Biochemist: The target is the disulfide bond formation protein DsbA from Streptomyces: MNDSSTARPAPVVLEVWCDLQCPDCRDALADLRALRARYGDRLEPRLRHFPLEKNKHAFAAAQAAEEAAEQGAAWPYVEAVLGRVEELNRGGEDFLVSVARELGLDAEEFDTALIDGRHILIVDADQAEGKAIGVTGTPTYVIGGERLDGGKSQEGLRGRIEEIADRLLAERA

The starting nanobody, numbered sequentially rather than by an antibody scheme, is: DVQLQESGGGLVQAGGSLRLSCAASGSISFFQILGWWRQAPGKEREFVARIINQGIIKLADSVKGRFTISIDSAENTLALQMNRLKPEDTAVYYCFAAYFGSYWGQGTQVTVSS

In silico complex, binder last:
Amino acid sequence: MNDSSTARPAPVVLEVWCDLQCPDCRDALADLRALRARYGDRLEPRLRHFPLEKNKHAFAAAQAAEEAAEQGAAWPYVEAVLGRVEELNRGGEDFLVSVARELGLDAEEFDTALIDGRHILIVDADQAEGKAIGVTGTPTYVIGGERLDGGKSQEGLRGRIEEIADRLLAERA
Amino acid sequence: DVQLQESGGGLVQAGGSLRLSCAASGSISFFQILGWWRQAPGKEREFVARIINQGIIKLADSVKGRFTISIDSAENTLALQMNRLKPEDTAVYYCFAAYFGSYWGQGTQVTVSS
């Protein structure tokens, strides 16, 4: 019997440093969907918070995304908020709670979490780490120790991510 | 692009049962949220039941104790077992899935007569 026959190699982690009020992070969702389609479980996107000071509701949205993660649904929540950034601009925290309700999450717990600030320290720690590793804008990607700056002018970014992912997966095989 | 297709709707007497099924073109276990919403004539679409990928189930208060949601991994389907149906359960029932995309089925009509 071979109990060790098993495990697929650990997935390649793709850290995605995001501000949930940033239109460029909304645009990045297409690349993330394509990467998920190509790699499946071999590539794990991991949200990292980098709320920009200019974006009035970004810090609250980051806290809400952490509550969604607590409830097991981080990425469906993040996609819904980013896809409707204009509604976030207008509705702030009320919009953030309404998205949770629309997704069948515990919306009362979202409202409580935003009021009691239970996720503030996680968001603060992400923001501080992002600054320490040189994140200055969003989206910024980290894969295999390499920081890749995202944004409207970063052509070929998905291709570069794929090159690094393929190399890392080959090394782990 | 994921396609979702519901089946199992129909006409049933009050007190009866129906089982809805939702087939997905890709692996249904891929999604963080799987669930059922419904829409009665003249009303907004409302939550019925969902499963979060880690097995966390929530049901609307109006269906607790009567409906059961489950995943059939062998058939790659999401199911909704509906027991003790009432006329107020009459609606189009929609399958919903979300994770790097949000997808709705076309809906299946459930009609409960008295």
């Amino acid at each position: 019997m071979n109990d060790s026959s098993t495990a697929r190699p650990a997935p390649v982690v793709l850290e995605v440093w995001c501000d949930l009020q940033c239109p460029d992070c909304r645009d990045a969702l297409a690349d993330l969907r394509a990467l998920r389609a190509r790699y499946g479980d071999r590539l794990e996107p991991r949200l990292r918070h980098f709320p920009l000071e200019k974006n009035k509701h970004a810090f609250a949205a980051a806290q809400a995304a952490e509550e969604a993660a607590e409830q097991g649904a981080a990425w469906p929540y993040v996609e819904a908020v980013l896809g409707r950034v204009e509604e976030l601009n207008r509705g702030g925290e009320d919009f953030l709670v309404s998205v949770a309700r629309e997704l069948g999450l515990d919306a009362e717990e979202f409202d409580t979490a935003l009021i009691d600030g239970r996720h503030i320290l996680i968001v603060d720690a992400d923001q501080a780490e992002g600054k320490a590793i040189g994140v200055t804008g969003t989206p910024t990607y980290v894969i295999g120790g390499e920081r890749l700056d995202g944004g409207k002018s970063q052509e070929g970014l998905r291709g570069r991510i794929e090159e690094i992912a393929d190399r890392l997966l080959a090394e782990r095989a | 692009d994921v396609q979702l297709q519901e089946s199992g709707g129909g006409l049933v007497q009050a007190g009866g049962s129906l089982r809805l099924s939702c087939a997905a073109s890709g692996s249904i276990s891929f999604f963080q949220i799987l669930g059922w919403w419904r829409q009665a004539p003249g009303k907004e679409r409302e939550f019925v039941a969902r499963i979060i990928n880690q097995g966390i189930i929530k049901l609307a208060d109006s269906v607790k104790g009567r409906f059961t949601i489950s995943i059939d991994s062998a058939e790659n389907t999401l199911a909704l077992q509906m027991n003790r149906l009432k006329p107020e359960d009459t609606a189009v029932y929609y399958c919903f899935a979300a994770y790097f995309g949000s997808y709705w089925g076309q809906g299946t009509q459930v009609t409960v007569s008295s």

Structural biologist: All the structures and binding effects here are computed predictions, not measurements.

Biochemist: In the binder's CDR2, Ile52 rests against target Gln71 and Gly72. What happens to binding if we change Ile52 to Thr?

Structural biologist: It is predicted to get far weaker, so Ile52 stays. The model cannot place this design reliably, leaving no new contacts to read. Threonine keeps the branching but is smaller and more polar, so lost nonpolar packing is a plausible cause.

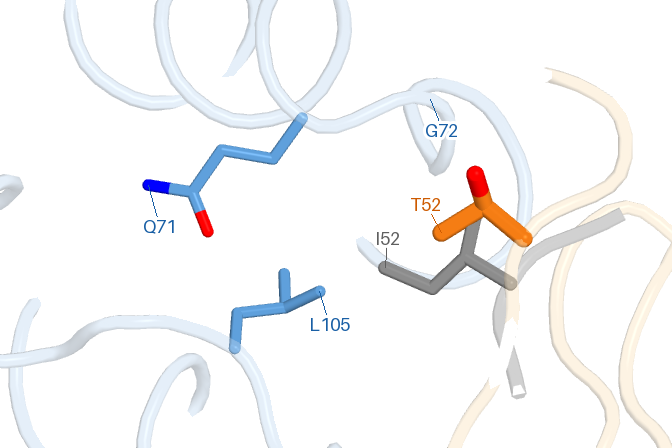
Ile52 to Thr near target Gln71, Gly72 and Leu105, with the old side chain gray, the new one orange and target residues blue. In every panel, a dashed line is a polar contact in that particular model; the discussion ignores those that don't recur across predictions.

Biochemist: Does Ile52 to Gln, at that same contact, make a stronger or weaker binder than the working design?

Structural biologist: A much weaker one in the predictions, again with an uncertain binding position. A flexible, polar amide probably substitutes poorly for a compact hydrocarbon.

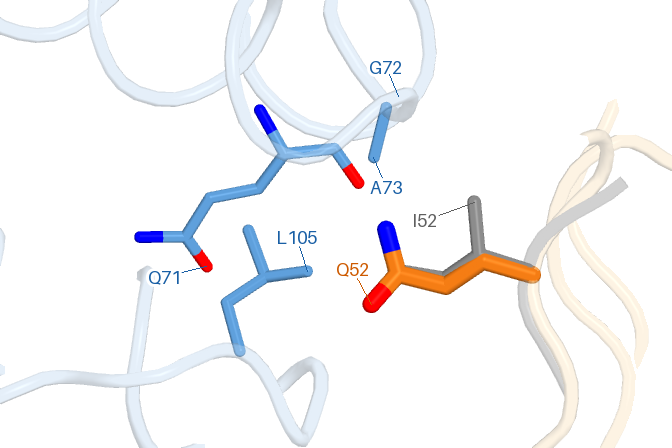
Ile52 to Gln, overlaid on the earlier design's pose, near target Gln71, Gly72 and Ala73.

Biochemist: Ile52 to Met keeps that side chain nonpolar. Is its effect on affinity positive, negative or null?

Structural biologist: Strongly negative, as computed, so we keep isoleucine. No dependable complex emerges. Hydrophobicity alone seems insufficient, which suggests that isoleucine's shape matters too.

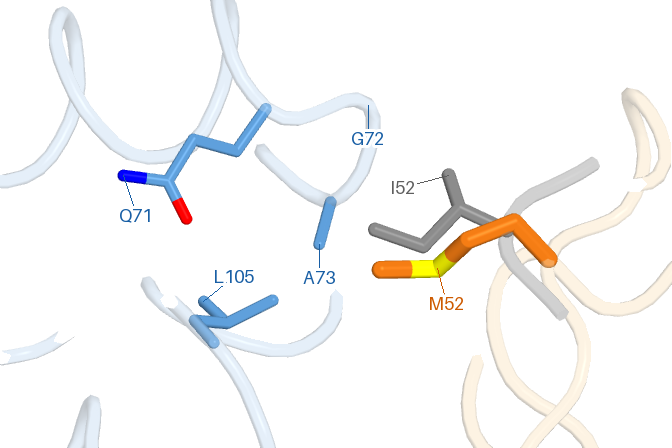
Ile52 to Met beside target Gln71, Gly72 and Ala73.

Biochemist: In CDR1, Gln32 touches target Ala73 and Pro76 and hydrogen-bonds to the backbone of Ala74 and Trp75. Does Gln32 to Ser improve binding, or is it a liability?

Structural biologist: It's a predicted liability, and Gln32 stays. Serine keeps only the Pro76 contact, and binder Arg50 also loses its packing against target Gly104. Serine is probably too short to reach the backbone groups that glutamine bonds to.

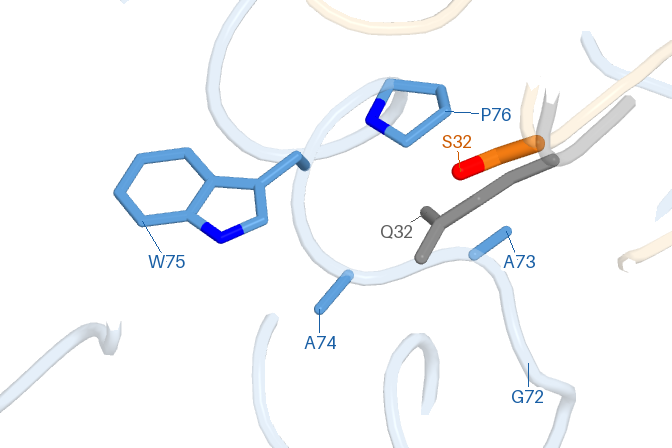
Gln32 to Ser with target Ala73, Ala74, Trp75 and Pro76.

Biochemist: Phe100 in CDR3 nestles among target Leu32, Arg33, Arg36, Pro45 and Trp75, and its backbone hydrogen-bonds to Glu79. Would you expect Phe100 to Arg to loosen the binder's hold?

Structural biologist: Yes, the modelled hold loosens greatly, so we keep Phe100. No reliable arrangement is found. The change likely sacrifices aromatic packing while bringing a positive charge near two target arginines.

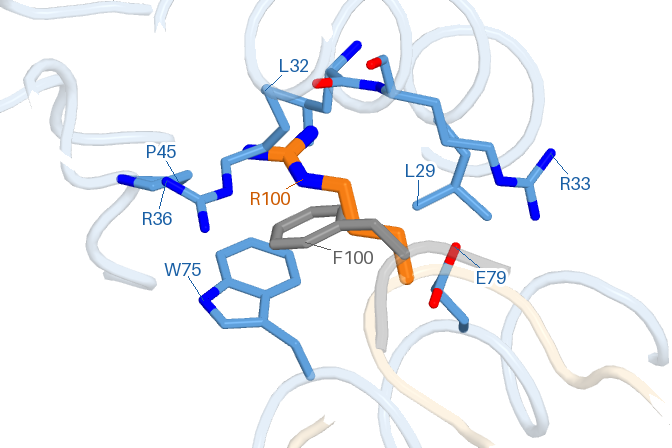
Phe100 to Arg, overlaid on the earlier design's pose, among target Leu32, Arg33, Arg36, Pro45 and Trp75.

Biochemist: Phe30 in CDR1 only grazes target Arg36 and Asp41. What consequence does Phe30 to Gln have?

Structural biologist: Predicted binding becomes stronger, and Gln30 joins the working design. It just brushes Arg36, while binder Gln32 and Arg50 lose their packing against target Ala73 and Gly104, respectively. Those contacts don't explain the gain, though a polar residue may suit this edge better than a little-used aromatic ring.

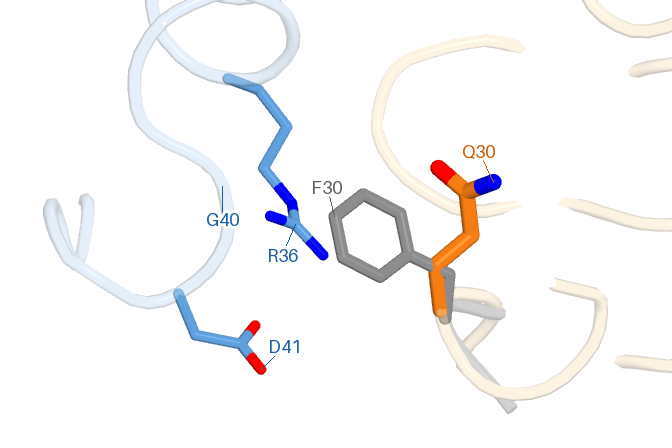
Phe30 to Gln near target Arg36, Gly40 and Asp41.

Biochemist: Ala98 in CDR3 sits against target Pro76. What happens if we go with Ala98 to Pro?

Structural biologist: Computed binding gets far weaker, so alanine stays. The binder's placement becomes uncertain. Proline restricts the backbone and removes an amide hydrogen, which may distort the loop carrying Tyr99 and Phe100.

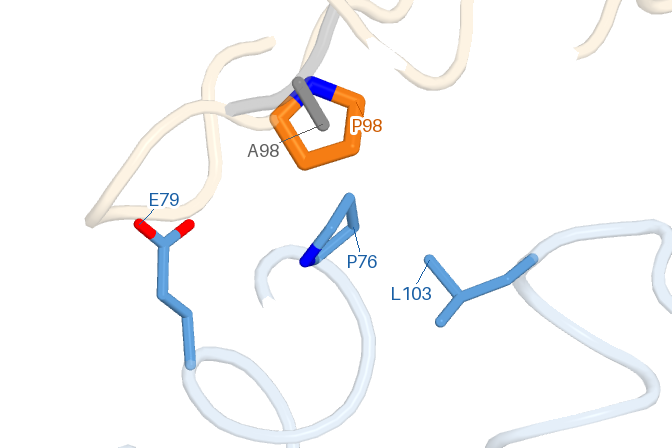
Ala98 to Pro with target Pro76, Glu79 and Leu103.

Biochemist: Gly101 in CDR3 hydrogen-bonds through its backbone to target Glu79. Which better describes the Gly101 to Lys design, stronger or weaker?

Structural biologist: Stronger, by prediction, and Lys101 is carried forward. It lies against target Arg33. The backbone bonds from binder positions 100 and 101 to Glu79 disappear, and binder Ser102 bonds to that glutamate instead. The benefit may come from added packing or a resettled loop; no salt bridge from the lysine appears.

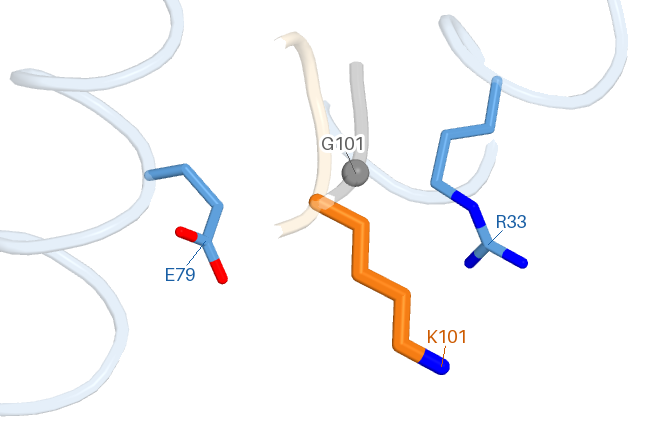
Gly101 to Lys beside target Arg33 and Glu79.

Biochemist: The binder's Tyr103, also in CDR3, makes only glancing contact with target Arg33. Is the effect of Tyr103 to Glu positive, negative or null?

Structural biologist: Negative for predicted affinity, so tyrosine stays. Glutamate finds no lasting contact with the target. An opposite charge nearby evidently doesn't guarantee a salt bridge.

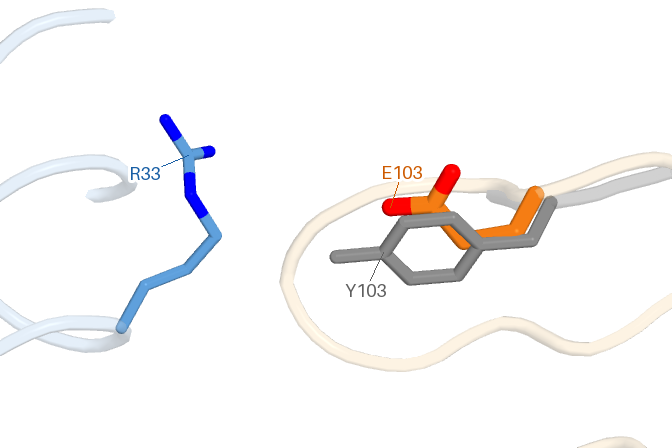
Tyr103 to Glu near target Arg33.

Biochemist: In the working design, Ile52 now rests against just target Gly72. Does Ile52 to Arg help, or is it a liability?

Structural biologist: It's a severe liability in the model, and we keep Ile52. There is no trustworthy complex to inspect. Like the other replacements, long, charged arginine probably cannot reproduce isoleucine's close nonpolar fit.

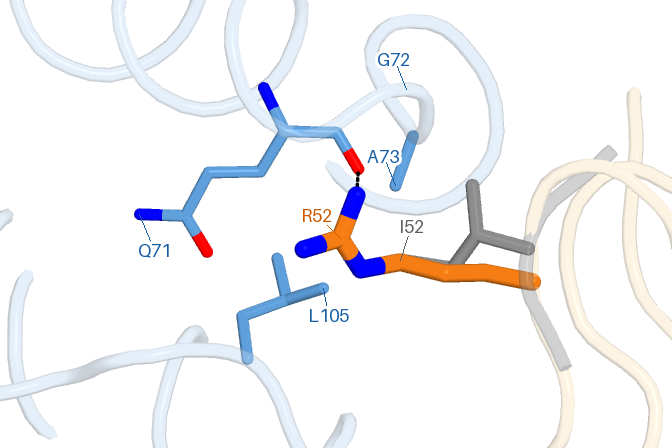
Ile52 to Arg near target Gln71, Gly72 and Ala73.

Biochemist: Binder Phe100 still sits among target Leu32, Arg33, Arg36, Pro45 and Trp75. Would Phe100 to Lys loosen the hold?

Structural biologist: Yes, it is expected to loosen sharply, so phenylalanine remains. The model again settles on no clear placement. As with arginine, a positive chain seems ill suited to a pocket lined by nonpolar groups and arginines.

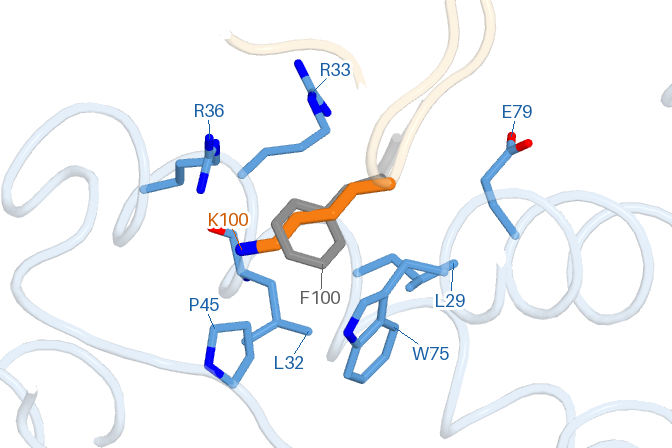
Phe100 to Lys, overlaid on the earlier design's pose, among target Leu32, Arg33, Arg36, Pro45 and Trp75.

Biochemist: Back at binder Tyr103, which skims target Arg33, what does Tyr103 to Asp do to binding?

Structural biologist: Predicted binding becomes much weaker, and the change is dropped. Aspartate also skims Arg33, so the contacts don't account for the loss. Since both acids fare poorly, tyrosine may support the loop, or negative charge may be unwelcome here.

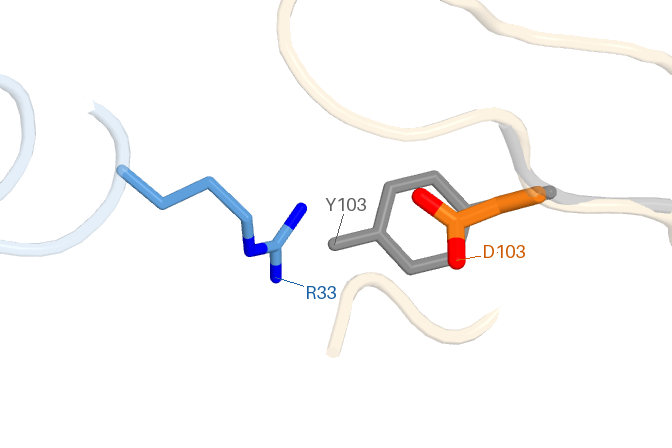
Tyr103 to Asp near target Arg33.

Biochemist: Lys58 in CDR2 lightly touches target Gly104, Leu105 and Asp106. What happens with Lys58 to Trp?

Structural biologist: Modelled binding gets weaker, so Lys58 stays. Tryptophan does press against Asp106, but covering a carboxylate with a bulky ring while removing a nearby positive charge may cost more than the contact gains.

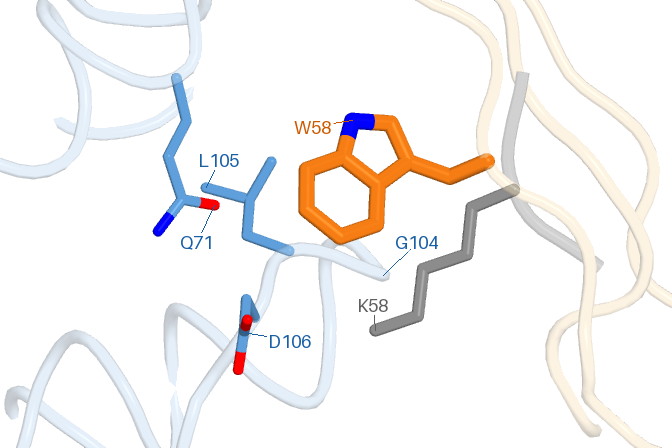
Lys58 to Trp with target Gly104, Leu105 and Asp106.

Biochemist: Ser102 in CDR3 hydrogen-bonds to target Glu79. Does Ser102 to Gln give a stronger binder or a weaker one?

Structural biologist: A stronger one, as predicted, and Gln102 enters the working design. It gives up that hydrogen bond and only brushes target Glu79, Ala80 and Leu103, so the contacts leave the improvement unexplained.

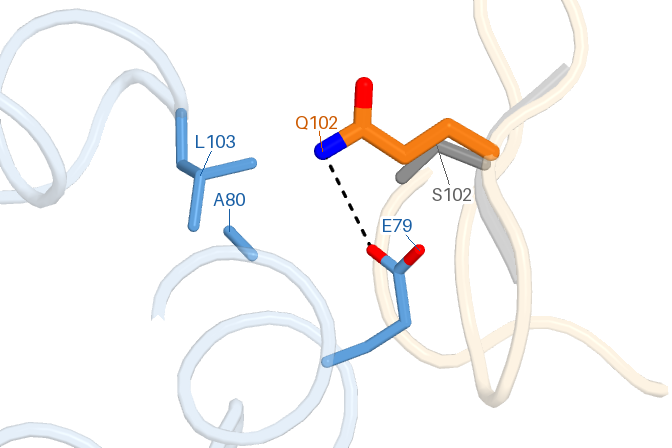
Ser102 to Gln near target Glu79, Ala80 and Leu103.

Biochemist: Binder Lys101 lies against target Arg33. Is the effect of Lys101 to Ala positive, negative or null?

Structural biologist: About null for computed affinity, so the working design keeps lysine. Alanine also contacts Arg33, and binder Trp37 gains a hydrogen bond to the backbone of target Glu102. Lysine's charge and length thus seem dispensable; simply having a side chain may be the advantage over glycine.

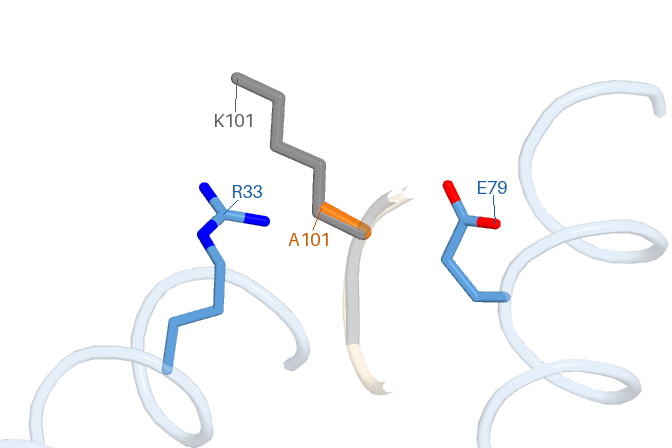
Lys101 to Ala beside target Arg33 and Glu79.

Biochemist: Which design ranks best overall?

Structural biologist: The one combining Phe30 to Gln, Gly101 to Lys and Ser102 to Gln. It is predicted to bind far better than the start, with a confidently modelled interface: DVQLQESGGGLVQAGGSLRLSCAASGSISQFQILGWWRQAPGKEREFVARIINQGIIKLADSVKGRFTISIDSAENTLALQMNRLKPEDTAVYYCFAAYFKQYWGQGTQVTVSS

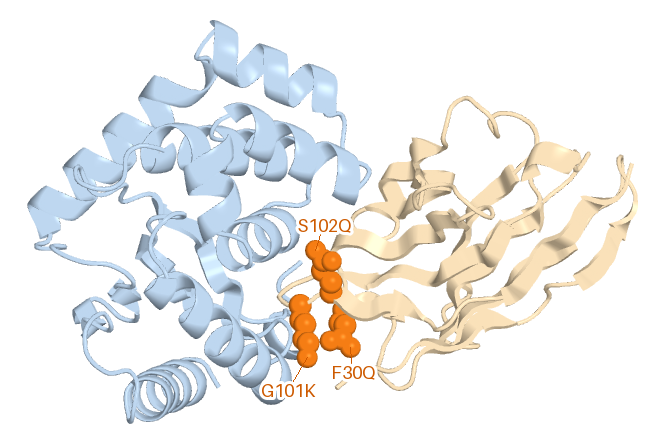
The whole final complex, with the target pale blue, the binder pale orange and side chains that differ from the start as orange spheres.

Biochemist: What does this target want from a binder?

Structural biologist: The predictions favor nonpolar packing against its helices. Binder Phe100 fills the pocket formed by target Leu32, Arg33, Arg36, Pro45 and Trp75. Next to it, binder Tyr99 meets target Arg36 and Trp75, and the binder's small Ala98 meets Pro76. Binder Ile33, Trp37 and Phe96 gather around target Leu103, and binder Phe47 covers Gly104, although no design varies these four or Tyr99. Against target Gly72, the binder's branched, nonpolar Ile52 beats every alternative tried.

Polar side chains reach the target's backbone: binder Gln32 bonds to Trp75, Arg50 to Gly104, Asn53 to Gly72 and Lys58 to Leu105. Around the edge, the predictions favor glutamine at binder position 30, whose backbone bonds to target Arg36 in the final model, along with lysine or alanine at 101 and glutamine at 102.

In the binder, they disfavor positive charge at 100, proline at 98, acids at 103, serine at 32, tryptophan at 58, and polar or longer side chains at 52.